# Fitting an antibody to a ribosome silencing factor

A surface that mixes greasy and charged side chains poses a double problem. A binder must cover the nonpolar groups closely while leaving each charge either a partner or access to water. The ribosome silencing factor of Succinivibrio offered such a surface, with aromatic and aliphatic residues lying among arginines and acids.

Target sequence (possibly one domain of the protein): MQTENHNTENLLERCLSILSDSKAHDIVNIDVSKASSLCDNAVICTGTSNRHVSAIAKRLEDKLYEYGYKHITLSGEQTGEWVIADLGEVMVHIMQDEVRRRYELDDLFNCMALGEA

Starting antibody Fv, heavy and light variable domains: VH: QVQLPESGPRLVKPSETLSLTCSVSGESISSPKYLWTWIRQHPGKGLEWIGNIFASGNTYYSPSLKTRLTISIDTSKNQFYLRLNSATAADTAVYYCARDYIGLDRKFTYIREMDVWGQGTTVTVSS VL: DIVMTQSPLSLPVTPGEPASISCRSSQSLLLIGGQNRLDWYLQKPGQSPQLLIYLASNRFSGVPDRFSGSGSGTYFTLKISRVEAEDVGVYYCMQNYREPETFGQGTKVEIK

Modelled complex:
């Protein structure tokens, strides 16, 4: 079902562009719409420090606000180890490398995209 | 239903390698929803985490055992393994394998919980 | 390493009465989304450990509602509202916030 966020592809394209401009590393986009009724895409990326992770998250929030996306929720921004940006149909995980490797979220989301084993 | 029988020699001589196998049944060891863990319990004592392995082969080891420890996985046999070199009497314990379930909900609550345990196998290190 | 400290280490109980076990961590276990990475396990005599509580306060499937967990950060409590004979065993808290994962020393609950 389409929401008032414009379509997911516009939000996703803007999200990926902002992350790239913010120098996020290893940006991965995974379509999880088959396994989730609330989220179409999971985006995972890496920041080089807790400050960089928090800065990526803040820039994402600010730029999307300028595009008219008003209901963005950030979690974890104070520590900068792992920040989740809930954009509605797109969920963004911004993590330091050690944390990303510890939880192996890439594999979990890829499993969801394939219909969960 | 998932079961995790442990197997391997029950008696190991000092300085030899302690080797155990966990055979996973009822579920694929390759699933990214699971992390595979070894835990031991010394006689009359509490639980000690040994280490774990993802299906990818990525491992994490207890620092106290790291120099002697190898955990490995064979997805074709649906098994994962513990090797502990240079065994001593201090390695006498009940050894458990366990499955860590990994989940992520809409609120991004990361769930990681050892929801299935093997029955345990006693390994005695003695001459 | 994160040190987990349980109290008491031995807890004799009378059936029908409440019991409380505490667990303190040397570092905060609070992770993203307000999650406390603290689990509780019970090892009944002669059995493998079994999960009771995950993320400090969530009962695992099949666990009776007389078990409850609470706490945040560095201090956590497991409560049994009315102890039954089947609740005897050793209770462990465990953190999975950071490797190495570590357990408390265990609290042995037994009938007086």
């Amino acid at each position: 079902m389409q929401t008032e966020n414009h379509n997911t592809e516009n939000l996703l394209e803007r999200c990926l562009s902002i992350l790239s401009d913010s120098k996020a590393h290893d940006i991965v986009n995974i379509d999880v719409s088959k396994a989730s009724s609330l989220c179409d895409n999971a985006v995972i990326c890496t920041g080089t420090s807790n400050r960089h992770v928090s800065a990526i998250a803040k820039r994402l929030e600010d730029k999307l606000y300028e595009y008219g996306y008003k209901h963005i929720t950030l979690s974890g921004e104070q520590t900068g180890e792992w920040v989740i940006a809930d954009l509605g149909e797109v969920m963004v995980h911004i993590m330091q490398d050690e944390v990303r490797r510890r939880y192996e979220l890439d594999d979990l989301f890829n499993c969801m995209a394939l219909g969960e084993a | 239903q998932v079961q995790l029988p442990e197997s391997g020699p029950r008696l190991v001589k000092p300085s030899e390698t302690l080797s155990l196998t966990c055979s996973v049944s009822g579920e694929s060891i390759s699933s990214p929803k699971y992390l595979w863990t070894w835990i031991r319990q010394h006689p009359g004592k509490g639980l000690e985490w040994i280490g774990n392995i993802f299906a990818s082969g990525n491992t994490y080891y207890s620092p106290s055992l790291k120099t002697r420890l190898t955990i490995s996985i064979d997805t074709s046999k649906n098994q994962f393994y513990l090797r502990l070199n240079s065994a001593t009497a201090a390695d006498t314990a009940v050894y458990y394998c366990a499955r860590d379930y990994i989940g992520l909900d809409r609120k991004f609550t990361y769930i990681r919980e050892m929801d299935v345990w093997g029955q345990g196998t006693t390994v005695t290190v003695s001459s | 390493d994160i040190v987990m400290t349980q109290s008491p280490l031995s807890l004799p109980v009378t059936p029908g009465e409440p019991a409380s076990i505490s667990c303190r961590s040397s570092q905060s276990l609070l992770l993203i989304g307000g999650q406390n990475r603290l689990d509780w396990y019970l090892q009944k005599p002669g059995q493998s450990p079994q999960l009771l509580i995950y993320l400090a306060s969530n009962r695992f499937s099949g666990v009776p509602d007389r078990f409850s967990g609470s706490g945040s950060g560095t201090y956590f409590t497991l409560k049994i509202s009315r102890v039954e004979a089947e609740d005897v065993g050793v209770y462990y808290c465990m953190q999975n916030y950071r490797e190495p994962e570590t357990f408390g020393q265990g609290t042995k609950v037994e009938i007086k």

Every structure and every judgment of binding here came from computation rather than measurement. Residues are numbered sequentially along each chain, and antibody residues are labelled heavy or light. Each variant was made from, and compared with, the best design so far, called the incumbent.

## Heavy F54D + R112N

Heavy Phe54, in CDR-H2, rested against the target's Glu104, while heavy Arg112, in CDR-H3, lay near the like charge of target Arg102. The variant ranked worse and could not be placed reliably on the target. An aspartate beside Glu104 may have been repelled, but the effects of the mutations could not be separated.

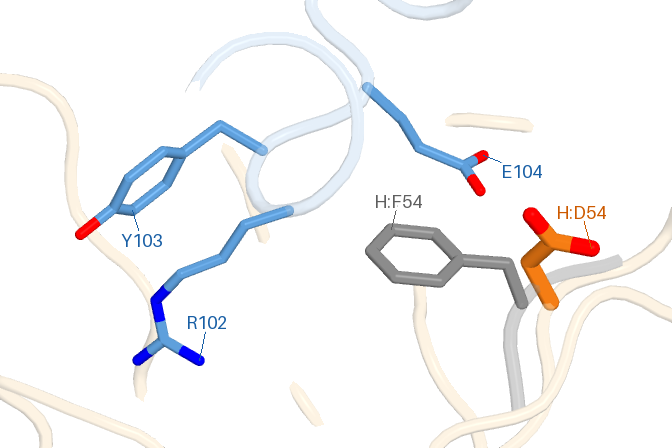
Heavy F54D, laid onto the earlier pose near target Arg102, Tyr103 and Glu104, with the old side chain gray, the new one orange and target residues blue. Each close-up shows one of several predicted models, with close polar atoms joined by dashes; the description keeps to bonds found in a majority of the models.

## Light E99S

Light Glu99, in CDR-L3, lay against target Arg102 and formed a salt bridge with it. With serine there, the modelled interface improved, and the variant became the incumbent.

Ser99 only grazed Arg102, but light Tyr97 gained a backbone hydrogen bond to target Tyr103. Heavy Phe108 exchanged target Ile84 for Cys39, and heavy Arg106 lost its salt bridge to target Asp86. The smaller side chain may have let the loops settle more comfortably.

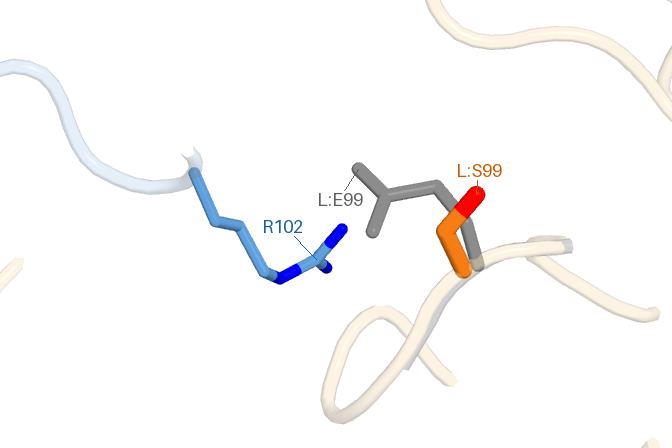
Light E99S beside target Arg102.

## Heavy S56R

Heavy Ser56, in CDR-H2, hydrogen-bonded to target Glu104. Arginine left predicted affinity essentially unchanged, so the incumbent stayed. The new side chain formed salt bridges with target Glu104 and Asp107, but the cost of stripping water from these charges and immobilizing a long side chain may have cancelled the gain.

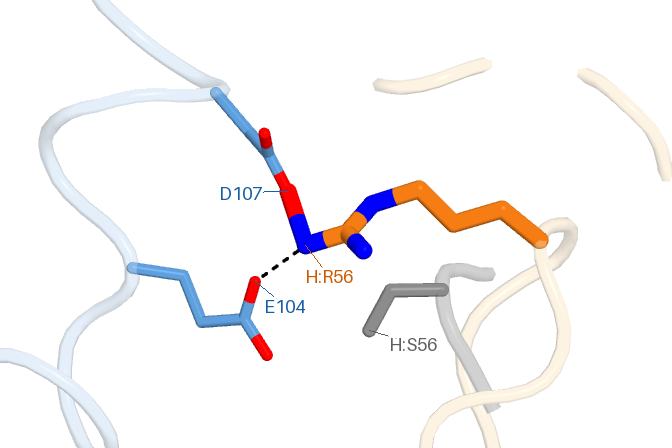
Heavy S56R with target Glu104 and Asp107.

## Heavy R112E + light L31F

Heavy Arg112 hydrogen-bonded to the backbone of target Arg102 despite their like charges. Light Leu31, in CDR-L1, touched target Trp82 and Tyr103. The double variant ranked level with the incumbent and was set aside.

Glu112 found no lasting partner, and Phe31 retained only Trp82. Heavy Tyr60 and light Asn96 lost hydrogen bonds to Arg102, while heavy Leu104 and Phe108 reached target Met112 and Val32, respectively. Gains and losses apparently balanced.

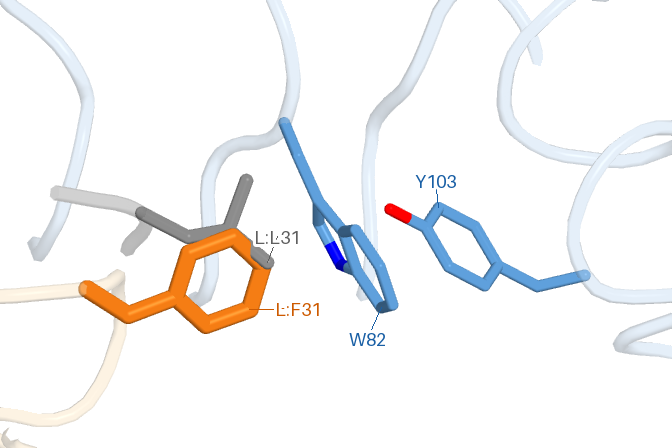
Light L31F with target Trp82 and Tyr103.

## Heavy N58K + Y110W

Heavy Asn58, in CDR-H2, hydrogen-bonded to target Glu104. Heavy Tyr110, in CDR-H3, lay against target Tyr103 and Leu105 and hydrogen-bonded to the Tyr103 backbone. Predicted affinity fell sharply, and no dependable binding geometry emerged. The larger indole may have crowded its site, although the lysine could also have been responsible.

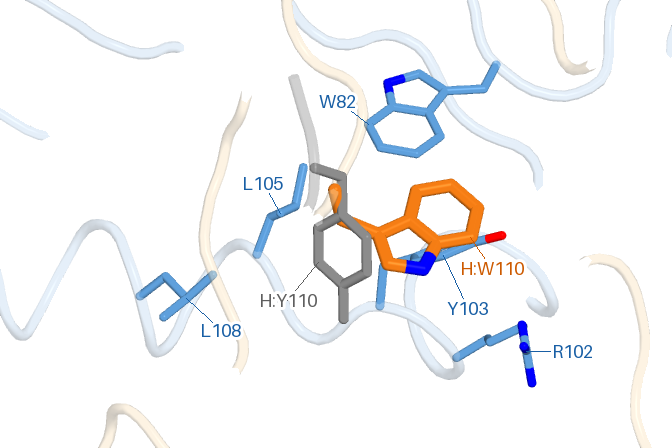
Heavy Y110W, laid onto the earlier pose among target Trp82, Arg102, Tyr103, Leu105 and Leu108.

## Heavy Y60Q + F108I

Heavy Tyr60, in CDR-H2, hydrogen-bonded to the backbone of target Arg102. Heavy Phe108, in CDR-H3, nestled among target Leu38, Cys39, Met91 and Phe109. The ranking hardly moved, and neither mutation was kept.

Gln60 bonded to the backbone of target Arg101 as well as Arg102, whereas Ile108 touched only target Ile84. Heavy Ser56 lost its bond to Glu104. Either the glutamine offset the reduced packing, or this hydrophobic patch did not strictly require a ring.

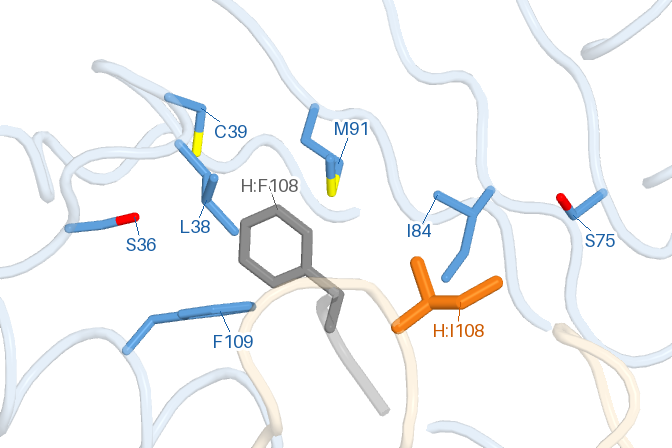
Heavy F108I with target Ser36, Leu38, Cys39, Ser75, Ile84, Met91 and Phe109.

## Heavy R112S

This mutation shortened heavy Arg112, which bonded to the backbone of target Arg102 while lying near its positive charge. The variant ranked worse, and its position on the target was uncertain. Relieving the apparent repulsion was not enough, perhaps because serine lacked the reach of arginine or of the glutamate tolerated alongside light L31F.

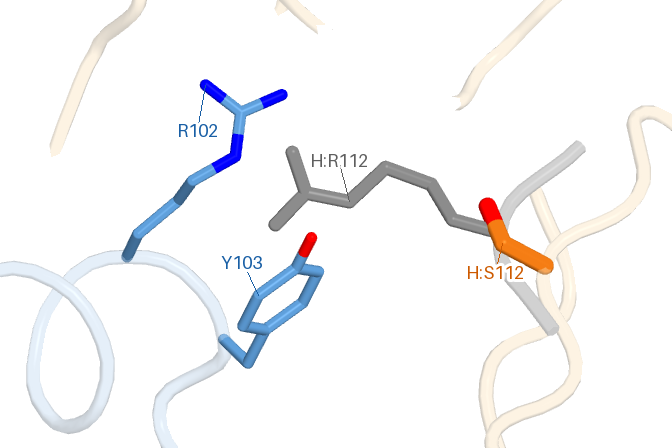
Heavy R112S near target Arg102 and Tyr103.

## Light E101Q

Light Glu101, in CDR-L3, formed a salt bridge with target Arg102. Its neutral counterpart ranked about the same and was not adopted.

Gln101 made no persistent contact, and the antibody shifted. Heavy Ser56, Asn58 and Tyr60 lost their hydrogen bonds, while heavy Asn52 took over Glu104 and heavy Phe54 met target Asp107 and Leu108. The salt bridge may have helped select one of two comparable poses.

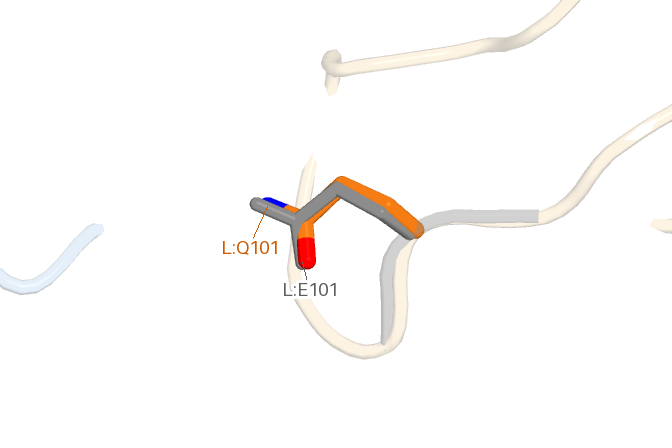
Light E101Q, with the old binder laid onto the new pose and no target residue close enough to draw.

## Heavy Y110F

Heavy Tyr110 touched target Tyr103 and Leu105 and bonded to the Tyr103 backbone. Removing its hydroxyl made no appreciable difference to predicted affinity, and the incumbent stood. Phe110 lost the hydrogen bond but lay against target Trp82, Tyr103 and Leu105, suggesting that nonpolar contact was the main job of this position.

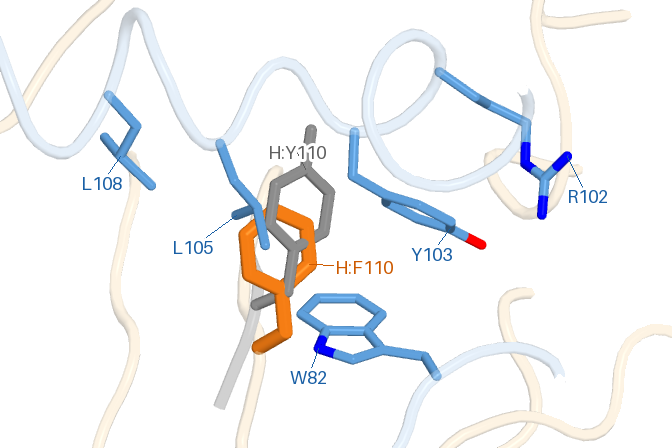
Heavy Y110F among target Trp82, Arg102, Tyr103, Leu105 and Leu108.

## Heavy R112F

An aromatic ring replaced heavy Arg112 and its hydrogen bond to the target's Arg102 backbone. The modelled interface deteriorated severely, leaving no trustworthy pose. Since only glutamate, in a double variant, had matched arginine, the position seemed to suit a long, flexible, charged side chain more than a short or aromatic one.

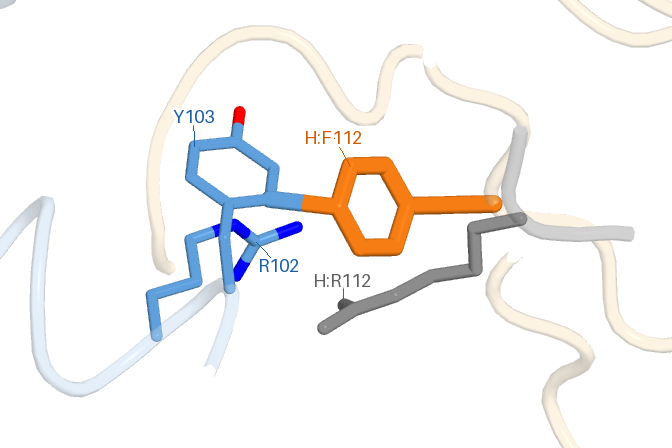
Heavy R112F near target Arg102 and Tyr103.

## Heavy N58A

Heavy Asn58, a hydrogen-bond partner of target Glu104, was trimmed to alanine. The variant ranked much like the incumbent and was not retained. Ala58 merely brushed target Asp107, and light Ile32 lost contact with target Ser75 and Val83. The asparagine's bond appeared dispensable, possibly because heavy Ser56 still engaged Glu104.

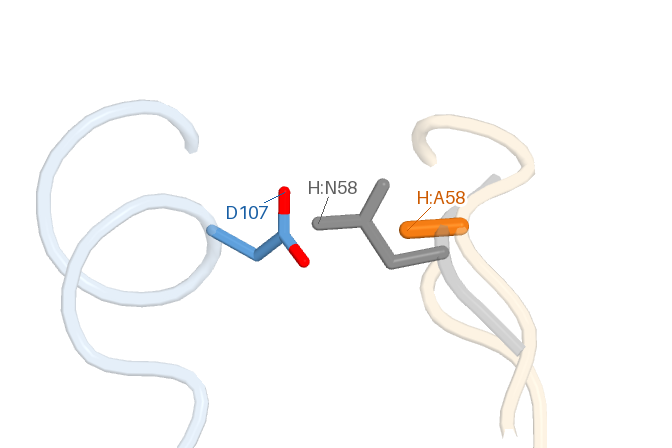
Heavy N58A near target Asp107, with the old binder laid onto the new pose.

## Heavy S56G + Y110K

Heavy Ser56 bonded to target Glu104, and heavy Tyr110 covered target Tyr103 and Leu105 while bonding to the Tyr103 backbone. This pair ranked far worse, with no credible arrangement of the complex. Putting a lysine charge against a hydrophobic patch was a plausible cause, though glycine could also have loosened CDR-H2.

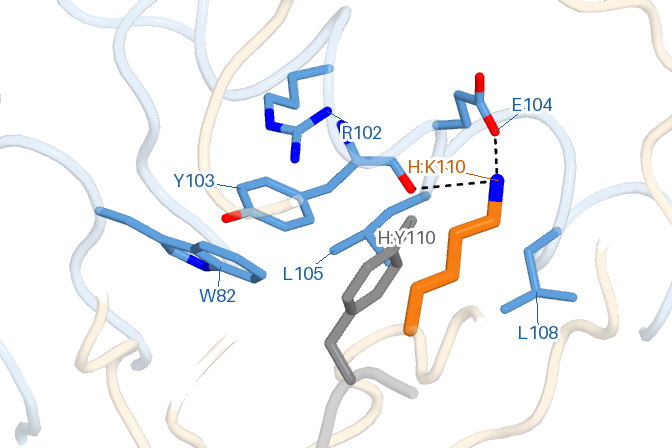
Heavy Y110K with target Trp82, Arg102, Tyr103, Glu104, Leu105 and Leu108.

## Light S99L

Light Ser99 made only glancing contact with target Arg102. With leucine in its place, predicted affinity fell and the docking became uncertain. Like the original glutamate, leucine may have been too bulky for this part of CDR-L3.

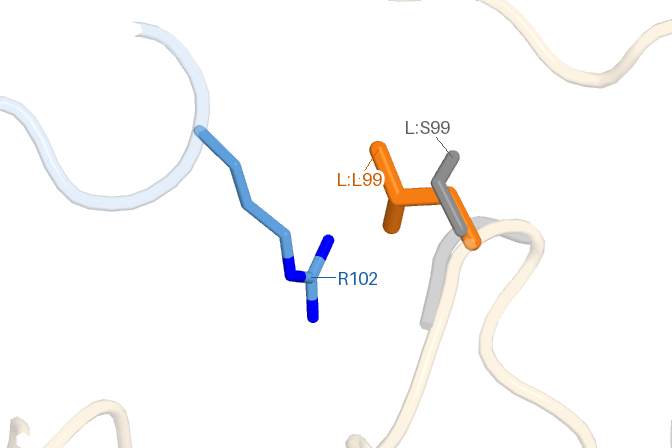
Light S99L, laid onto the earlier pose beside target Arg102.

## Light G34D

Light Gly34, in CDR-L1, had no sustained contact with the target. Aspartate ranked far better, and this variant, which retained light E99S, became the incumbent.

Asp34 made no sustained contact either. Heavy Leu104 gained target Leu105, while light Ile32 lost target Gly76 and Val83, changes that did not explain so large a gain. Replacing glycine may have steadied the loop, or the added charge may have acted at a distance.

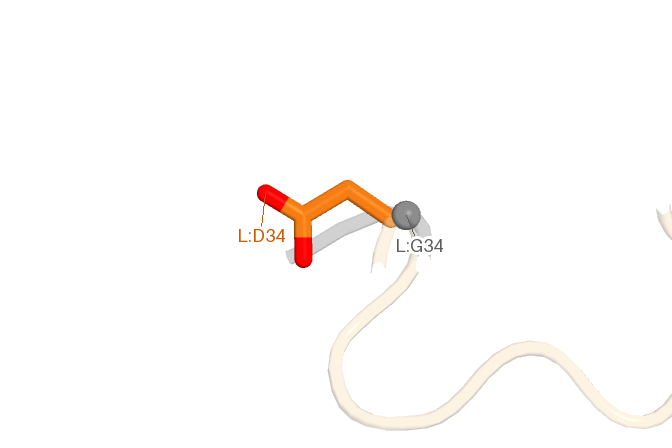
Light G34D, with no target residue close enough to draw.

## Light N96R

Light Asn96, in CDR-L3, made a backbone hydrogen bond to target Arg102. On mutation to arginine, the modelled interface deteriorated markedly.

Arg96 lost that bond and only skimmed Arg102 and Tyr103. Heavy Lys107 gained a salt bridge to target Asp86, but heavy Leu104 and Phe108 lost target Leu105 and Met91, respectively. A bulky cation beside Arg102 probably disturbed the fit.

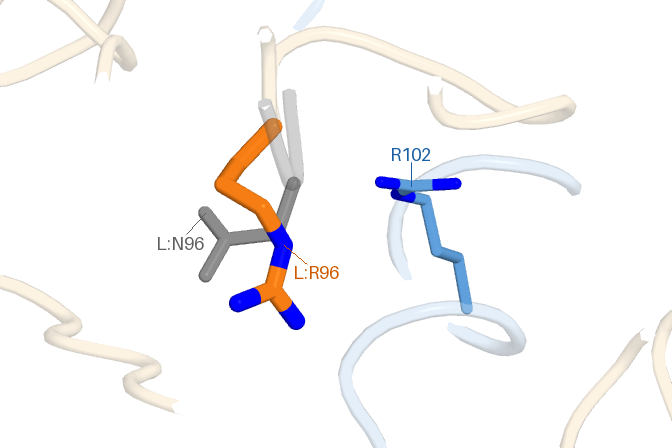
Light N96R beside target Arg102.

## Light S99P

Light Ser99, at the fringe of target Arg102, was replaced by proline. The variant ranked worse. Pro99 pressed more closely against Arg102, but heavy Tyr110 and Arg112 lost their hydrogen bonds to the target backbone. Taken with glutamate and leucine, this suggested that the position favored a small, unconstraining residue over closer contact.

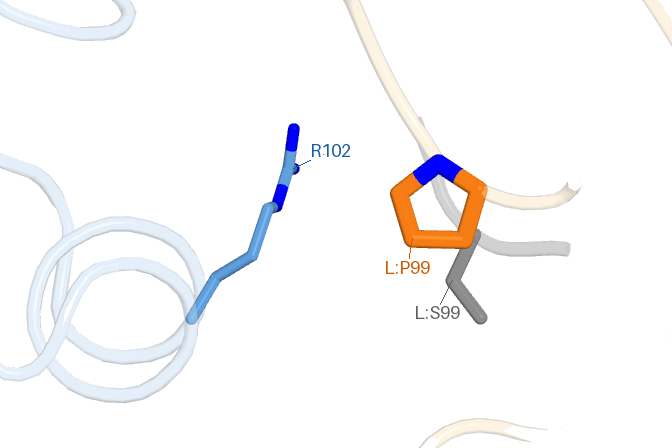
Light S99P beside target Arg102.

## Heavy K33H + Y110P

Heavy Lys33, in CDR-H1, scarcely reached target Leu108 and Ala117. Heavy Tyr110 now lay against target Trp82, Tyr103 and Leu105, still bonding to the Tyr103 backbone. Predicted affinity rose, and both mutations were kept.

His33 made firmer contact with Leu108 and Ala117, and Pro110 preserved the nonpolar contacts without the hydrogen bond. Heavy Phe54 gained target Arg102 and Tyr103, heavy Leu104 traded target Leu105 for Met112, and heavy Arg112 lost its backbone partner. Histidine may have supplied better packing and proline a stiffer loop, but neither was tested alone.

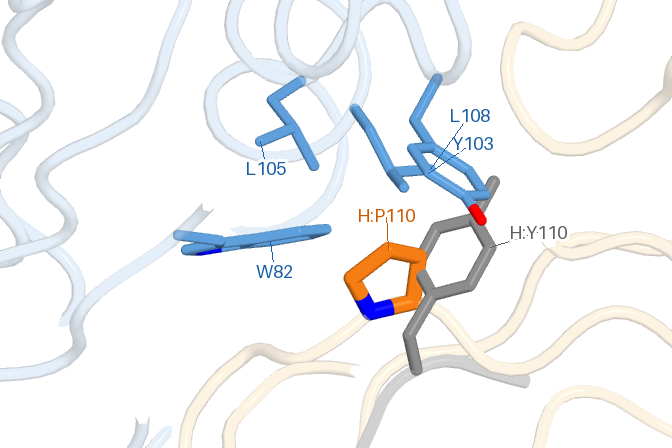
Heavy Y110P with target Trp82, Tyr103, Leu105 and Leu108.

## The resulting design

The best design overall combined heavy K33H + Y110P with light G34D + E99S. It ranked far better than the starting antibody, and its interface was predicted with confidence.

Final sequences: VH: QVQLPESGPRLVKPSETLSLTCSVSGESISSPHYLWTWIRQHPGKGLEWIGNIFASGNTYYSPSLKTRLTISIDTSKNQFYLRLNSATAADTAVYYCARDYIGLDRKFTPIREMDVWGQGTTVTVSS VL: DIVMTQSPLSLPVTPGEPASISCRSSQSLLLIGDQNRLDWYLQKPGQSPQLLIYLASNRFSGVPDRFSGSGSGTYFTLKISRVEAEDVGVYYCMQNYRSPETFGQGTKVEIK

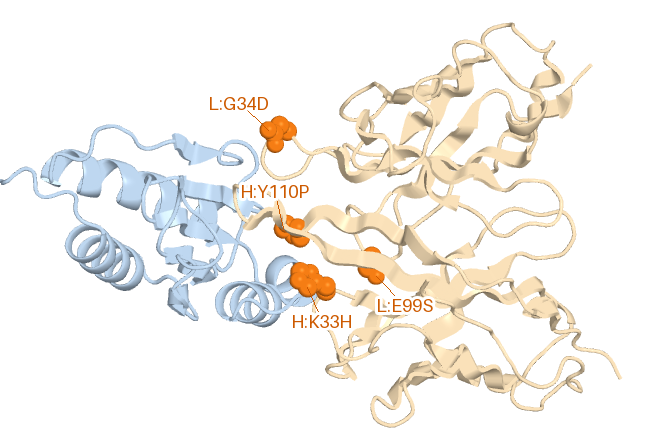
The final complex, with the target pale blue, the antibody pale orange and side chains that differ from the start shown as orange spheres.

## What this target asked of a binder

The predictions favored nonpolar cover for the target's hydrophobic surface. Heavy Pro110 lay against target Trp82, Tyr103 and Leu105, with light Leu31 and Ile32 also meeting Trp82. Tyrosine and phenylalanine served at heavy 110 too, whereas double variants containing tryptophan or lysine there fared badly. Heavy Leu104 and Phe108 covered target Phe109 and Met112, and heavy His33 reached Leu108.

Around target Arg102, the models favored a small serine at light 99 and asparagine at light 96, with light Glu101 supplying the countercharge. They argued against glutamate, leucine or proline at light 99, arginine at light 96, and serine or phenylalanine in place of heavy Arg112. Heavy Ser56 and Asn58 provided polar partners for target Glu104, but extra salt bridges there brought no predicted benefit.

Finally, the predictions strongly favored aspartate over glycine at light 34, a position with no steady hold on the target. The residues that support a binding loop deserved as much attention as those making contact.